The target is an ACT domain-containing protein from Spirosomataceae, possibly represented here by a single domain. Its binding site combines an exposed β-strand edge with a neighbouring helix and nearby loops.

Target sequence: MYEQPQPDLPTLPSWQTVFQITGFDRLNFVGDVTNAIPQDEHCRILNLSFEADGVRAFGHLTVQTNDQQHFLLITRRLQSVKGLVSITQIN

The starting minibinder has 75 residues: SREAKLAQLQYTAYLLIFIQPILESGKATINIEEAMKTPMTPKEMLKILRELKKRFKDKRYIKAVEKLMKEVENV

Here is the predicted structure of the unmutated complex.
């Protein structure tokens, strides 16, 4: 990236959240999981690892957020992904 | 800035690069934070996206790649 130097905008805390996700393996389940994360300056996917076996999909994603509103939005959007079985924050 | 826009497009490209092996073989891992440490030029991005477009079979992902290619061309 990216930004050099740092702007003088808000210095909200930056959190990395790891979500462990299990769902039914359907076309686009993993894509819908990644699409639940807004692409903007407040949210960024850092890591993705997923495996699907034709019945179940499971994996984790690491997201960086800089405010609670985006964390809550991401959580709601992930909970709404069709085929979701479980979601756990593990950090 | 142009650099910030290119970085955003590169980030979006890596999401599509990750999804392709999920659809094809069912497994993928990507460290996007690490991958983003090496900036891509528009020419490099278009080359990768062109190859990626050939690999997708689902029209939704093909259209997503085409949209991203147009955005890269217009930077």
């Amino acid at each position: 990236m990216y930004e050099q130097p740092q702007p003088d905008l808000p210095t909200l805390p930056s959190w990395q959240t790891v979500f462990q996700i299990t769902g039914f393996d359907r076309l686009n389940f993993v894509g819908d999981v990644t699409n639940a994360i807004p692409q903007d300056e407040h949210c960024r996917i850092l890591n993705l690892s997923f495996e699907a076996d034709g019945v179940r999909a499971f994996g984790h994603l690491t997201v960086q957020t800089n405010d609670q509103q985006h964390f809550l939005l991401i959580t709601r959007r992930l909970q709404s992904v069709k085929g979701l079985v479980s979601i756990t924050q593990i950090n | 800035s142009r650099e910030a826009k290119l970085a955003q497009l590169q980030y979006t490209a890596y999401l599509l690069i990750f999804i392709q092996p999920i659809l094809e073989s069912g497994k993928a891992t990507i460290n996007i934070e690490e991958a983003m440490k090496t900036p891509m030029t528009p020419k490099e991005m278009l080359k990768i996206l062109r190859e990626l477009k050939k690999r997708f079979k689902d029209k939704r992902y093909i259209k997503a790649v085409e949209k991203l290619m147009k955005e890269v061309e217009n930077v």

The binder lays its first helix across the site and pairs a short strand with the target's strand edge. All structures and binding effects described here are computed, and none is measured. Each trial makes one or more replacements in the current lead, the best design so far, and is judged against it.

## Trial 1: Ile30 and Tyr61

Binder Ile30, in the strand, packs against target Leu48 and shares a backbone hydrogen bond with it, while Tyr61, in the fourth helix, hydrogen-bonds to target Asn28. Introducing p.Ile30Phe/p.Tyr61Asn gives what is predicted to be a far poorer binder.

Both hydrogen bonds survive, but the packing against Leu48 is lost, and binder Ile19 leaves target Val30. The phenyl ring may fit badly beside the strand, although either replacement could be responsible.

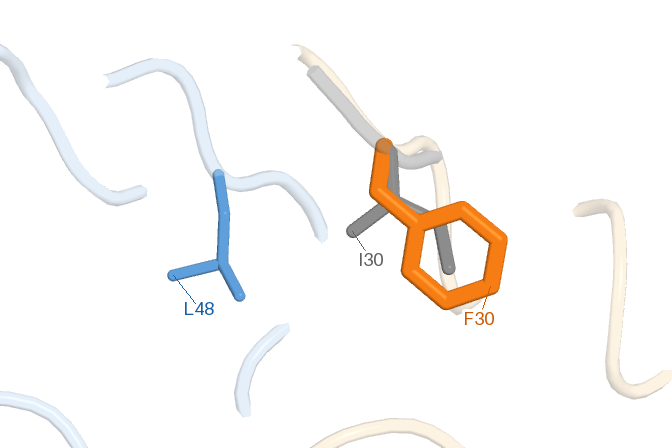
Binder p.Ile30Phe beside target Leu48, with the old side chain gray, the new one orange and the target blue. In every panel, a dashed line is a polar contact in that particular model; the discussion ignores those that don't recur across predictions.

## Trial 2: Ala13

Binder Ala13, in the first helix, has no steady target contact. With p.Ala13Leu, predicted binding comes out about equal, and the current lead stays.

Leucine finds no partner either, so its extra hydrophobic surface presumably goes unused.

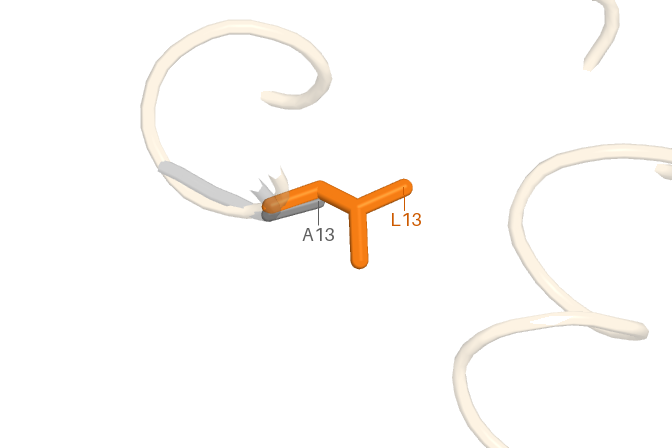
Binder p.Ala13Leu, with no target residue close enough to draw.

## Trial 3: Leu23

The binder is altered by p.Leu23Asn, at a first-helix leucine that rests against target Leu27. Its modelled grip is greatly loosened.

Asn23 makes no lasting contact, and binder Ile19 loses target Val30. A polar amide is probably a poor substitute in a contact between two leucines.

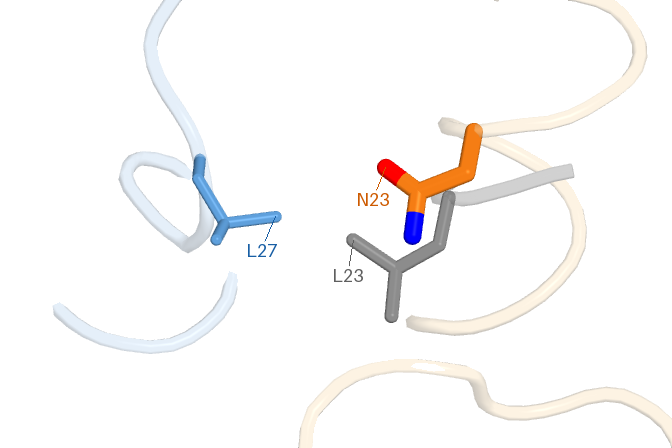
Binder p.Leu23Asn beside target Leu27.

## Trial 4: Ile19

The replacement is p.Ile19Val, where the binder's first helix meets target Val30 and Gly31. The predicted effect is a looser hold.

Val19 only grazes target Gly31 and Thr34. Glycine has no side chain to reach toward the binder, so shortening isoleucine by one carbon plausibly leaves a gap.

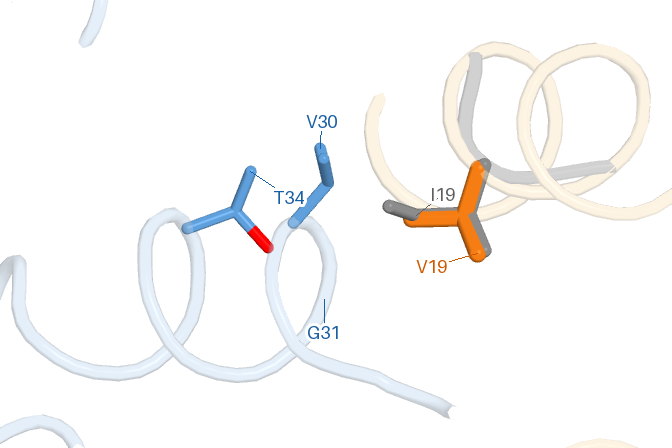
Binder p.Ile19Val with target Val30, Gly31 and Thr34.

## Trial 5: Glu44

Binder Glu44, in the third helix, makes no regular contact with the target. Applying p.Glu44Lys yields a tighter predicted binder, which becomes the current lead.

Lys44 has no target partner either, so contacts do not explain the gain. The target sequence has more acidic than basic residues, making long-range attraction one possibility.

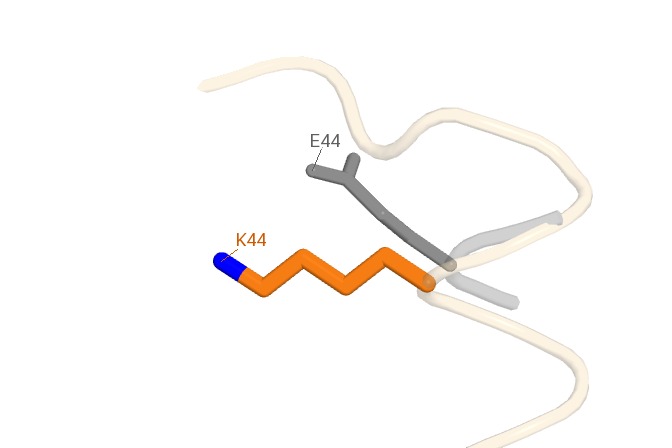
Binder p.Glu44Lys, with no target residue near enough to show.

## Trial 6: Ser25 and Ala35

Neither binder Ser25, ending the first helix, nor Ala35, in the second, steadily touches the target. The pair p.Ser25Lys/p.Ala35Lys is expected to make a better binder and is carried forward.

Neither lysine gains a contact, and binder Ile32 even loses its packing against target Ile45. Added positive charge or altered helix stability might help, but the two replacements cannot be credited separately.

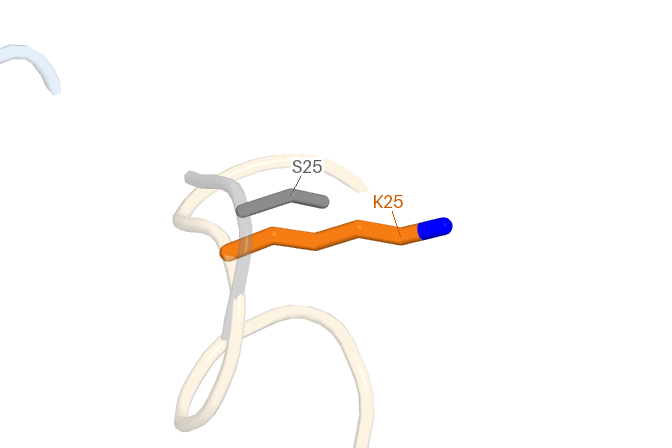
Binder p.Ser25Lys, with no target residue within drawing range.

## Trial 7: Leu15 and Ile30

In the current lead, first-helix Leu15 lies against target Gln39, and Ile30 keeps its packing and backbone bond with target Leu48. With p.Leu15Tyr/p.Ile30Phe, computed binding comes out far weaker.

The variant cannot be placed reliably on the target, so its contacts are unknown. Two added rings may crowd the interface. Phe30 is common to this trial and the first, which casts suspicion on it without isolating its effect.

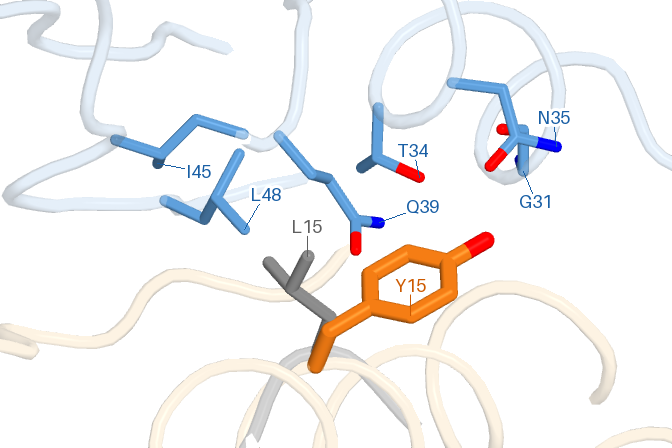
Binder p.Leu15Tyr, laid onto the earlier design's pose, with target Gly31, Thr34, Asn35, Gln39, Ile45 and Leu48.

## Trial 8: Phe18

Binder Phe18 reaches from the first helix into a hydrophobic patch formed by target Val30, Leu48 and Phe50. When the binder is altered by p.Phe18Trp, its predicted grip loosens sharply.

Trp18 keeps those partners and adds target Thr34, while binder Ile32 regains target Ile45. The contacts alone therefore do not explain the loss. The larger indole may fit only with strain.

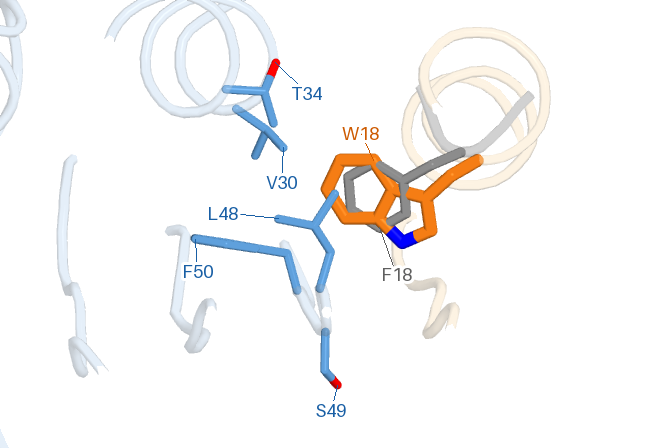
Binder p.Phe18Trp among target Val30, Thr34, Leu48, Ser49 and Phe50.

## Trial 9: Phe18

The replacement p.Phe18Tyr adds a hydroxyl to the binder ring that sits against target Val30, Leu48 and Phe50. The computed hold is far looser.

No dependable bound arrangement emerges. Burying a hydroxyl without a hydrogen-bond partner is costly, which could be the difficulty in this nonpolar patch.

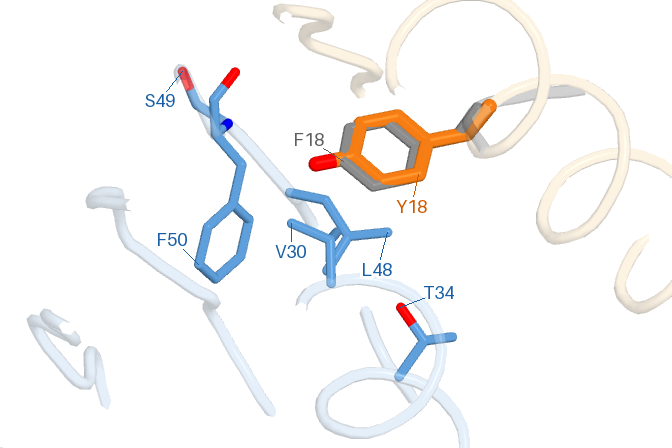
Binder p.Phe18Tyr with target Val30, Thr34, Leu48, Ser49 and Phe50.

## Trial 10: Arg60

Binder Arg60, in the fourth helix, only brushes target Leu27 and Asn28. Applying p.Arg60Gln yields a binder predicted to be roughly equivalent, and arginine is retained.

Gln60 makes glancing contact with target Asn28. This peripheral position appears to contribute little in the current lead.

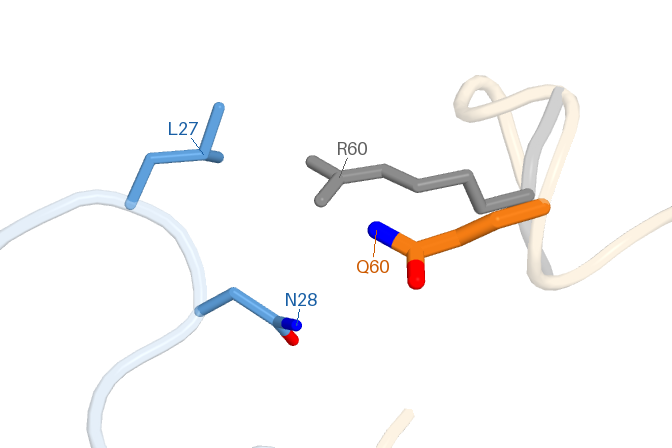
Binder p.Arg60Gln near target Leu27 and Asn28.

## Trial 11: Glu33

Binder Glu33, in the second helix, leans on target Leu46 and forms a backbone hydrogen bond with it. A binder carrying p.Glu33Arg is predicted to be on par with the current lead and is not adopted.

Arg33 preserves both interactions and adds a hydrogen bond to target Gln16, without evident benefit. Either long side chain can apparently lie along Leu46, whatever its charge.

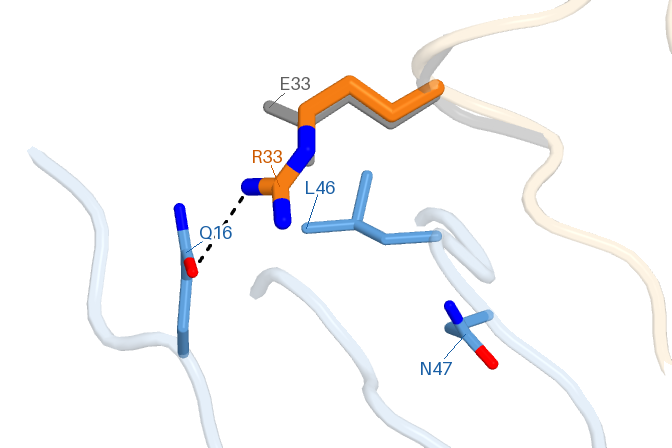
Binder p.Glu33Arg with target Gln16, Leu46 and Asn47.

## Trial 12: Phe18

The replacement p.Phe18Ile puts a branched aliphatic side chain where the binder's ring meets target Val30, Leu48 and Phe50. With it, modelled binding comes out much weaker.

Ile18 retains only Leu48. Binder Ile22 also loses target Phe50, and binder Ile30 its packing against target Leu48. New contacts from binder Leu15 to target Ile45 and from binder Arg60 to target Asp32, a salt bridge, do not compensate. The ring seems to organize the hydrophobic cluster around it.

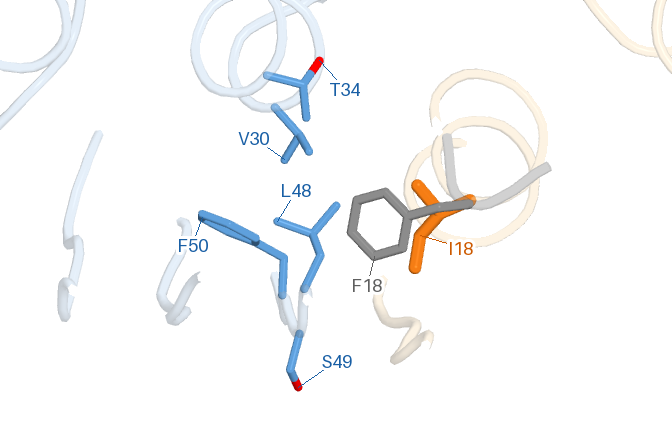
Binder p.Phe18Ile among target Val30, Thr34, Leu48, Ser49 and Phe50.

## Trial 13: Pro21

The binder is altered by p.Pro21Met, at a first-helix proline with no stable target contact. Its predicted grip tightens, and this variant becomes the current lead.

Met21 does not engage the target, but nearby contacts shift. Binder Leu15 gains target Thr34 and Ile45, and binder Ile19 trades target Val30 for Gly31. Proline lacks the amide hydrogen needed for helical hydrogen bonding, so removing it may let the helix seat better.

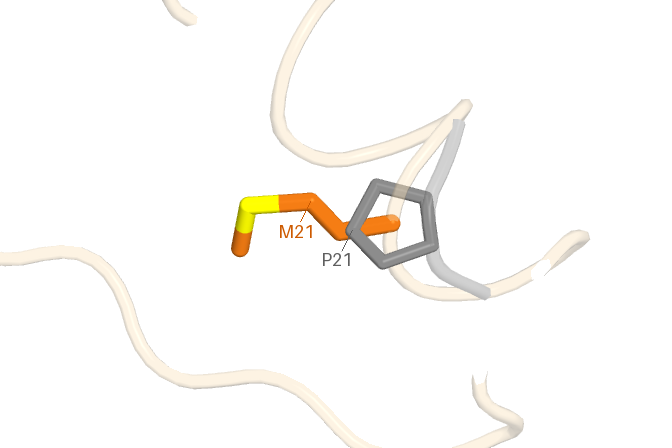
Binder p.Pro21Met, with no target residue close enough to appear.

## Trial 14: Phe18

The replacement is p.Phe18Leu, which keeps a hydrophobic binder residue at the position contacting target Val30, Leu48 and Phe50. The expected hold is far looser.

The bound geometry is too uncertain to interpret. As with isoleucine, hydrophobicity alone seems insufficient without the size and flat shape of the phenyl ring.

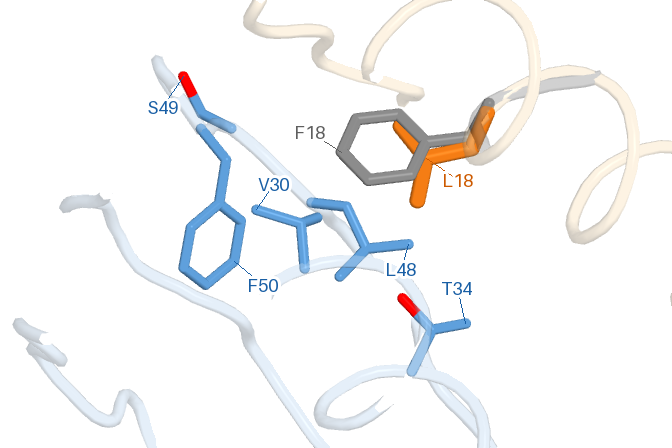
Binder p.Phe18Leu, laid onto the earlier design's pose, with target Val30, Thr34, Leu48, Ser49 and Phe50.

## Trial 15: Ile19 and Glu33

Binder Ile19 now rests on target Gly31 and Thr34, while binder Glu33 keeps its packing and backbone bond with target Leu46. Shortening both through p.Ile19Val/p.Glu33Asp yields a much looser predicted binder.

Val19 has no steady contact, and Asp33 loses the backbone bond, merely skimming target Leu46 and Asn47. Binder Leu15 and Leu23 lose target Ile45 and Asn28 respectively, though binder Tyr11 gains target Gln39. Valine is already unfavorable alone in trial 4. Aspartate may add to the damage, but its share is not isolated.

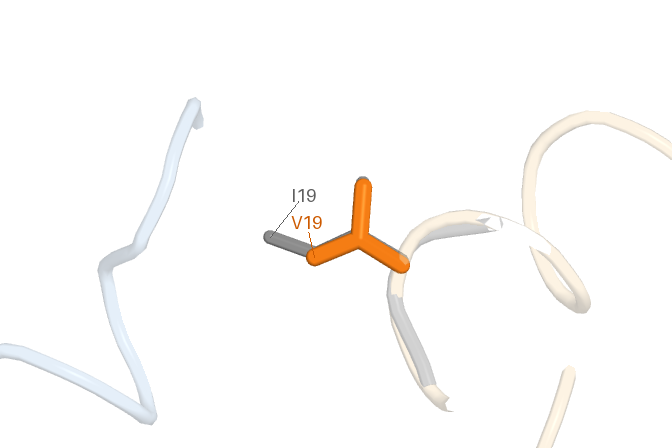
Binder p.Ile19Val, with the old binder laid onto the new pose and no target residue close enough to draw.

## Trial 16: Ile32 and Arg60

In the current lead, second-helix Ile32 contacts target Ile45 and shares a backbone bond with target Leu46, while Arg60 forms a salt bridge with target Asp32. The pair p.Ile32Phe/p.Arg60Tyr is predicted to make a far poorer binder.

Phe32 keeps the old contacts and adds packing against Leu46, but Tyr60 forfeits the salt bridge and scarcely reaches target Asn35. Binder Leu15, Ile19 and Leu23 lose target Ile45, Thr34 and Asn28 respectively, while binder Tyr11 gains target Gln39. The lost charge pair, a displaced first helix or both could be responsible.

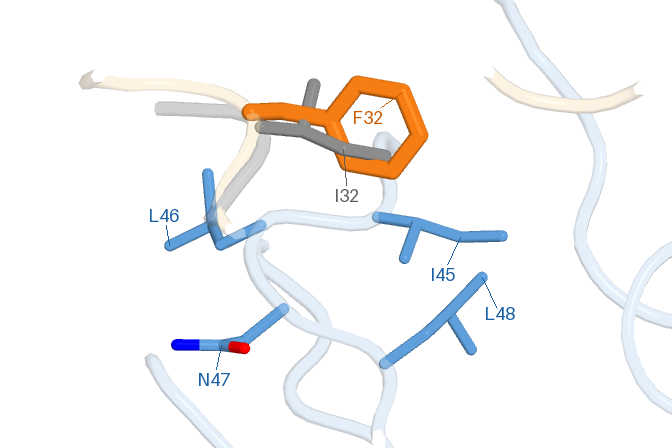
Binder p.Ile32Phe with target Ile45, Leu46, Asn47 and Leu48.

## What the target wants

The best design overall comes from trial 13 and carries p.Pro21Met/p.Ser25Lys/p.Ala35Lys/p.Glu44Lys. It is predicted to bind far better than the starting design, with a confidently modelled interface.

Final sequence: SREAKLAQLQYTAYLLIFIQMILEKGKATINIEEKMKTPMTPKKMLKILRELKKRFKDKRYIKAVEKLMKEVENV

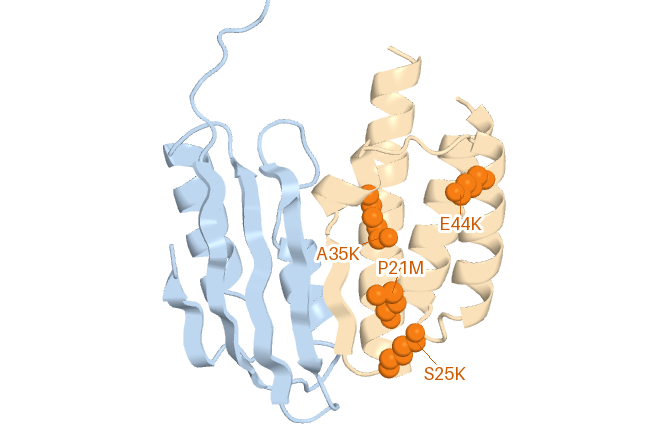
The final complex, with the target pale blue, the binder pale orange and side chains that differ from the start as orange spheres.

The predictions favor a binder that extends the target's sheet. Binder Gly26, Ala28 and Ile30 pair through the backbone with target Ala52, Phe50 and Leu48, and binder Ile32 and Glu33 with target Leu46. Further hydrogen bonds link binder Tyr11, Thr12, Thr29 and Tyr61 to target Ile45, Gln39, Ser49 and Asn28 respectively.

Beside the strand, they favor a closely fitted hydrophobic helix face on the binder: phenylalanine at 18, isoleucine's reach at 19 and nonpolar leucine at 23, supported by Leu15 and Ile22. Binder position 33 accepts a long side chain of either charge. The predicted gains all arise outside the direct contacts, from replacing a helical proline and adding lysines, although extra positive charge does not help everywhere.

The predictions argue against resizing binder Phe18 or giving it a hydroxyl, shortening Ile19, or making Leu23 polar. Aromatic residues at binder positions 15, 30 and 32 and aspartate at 33 also warrant caution, though that evidence comes only from paired replacements.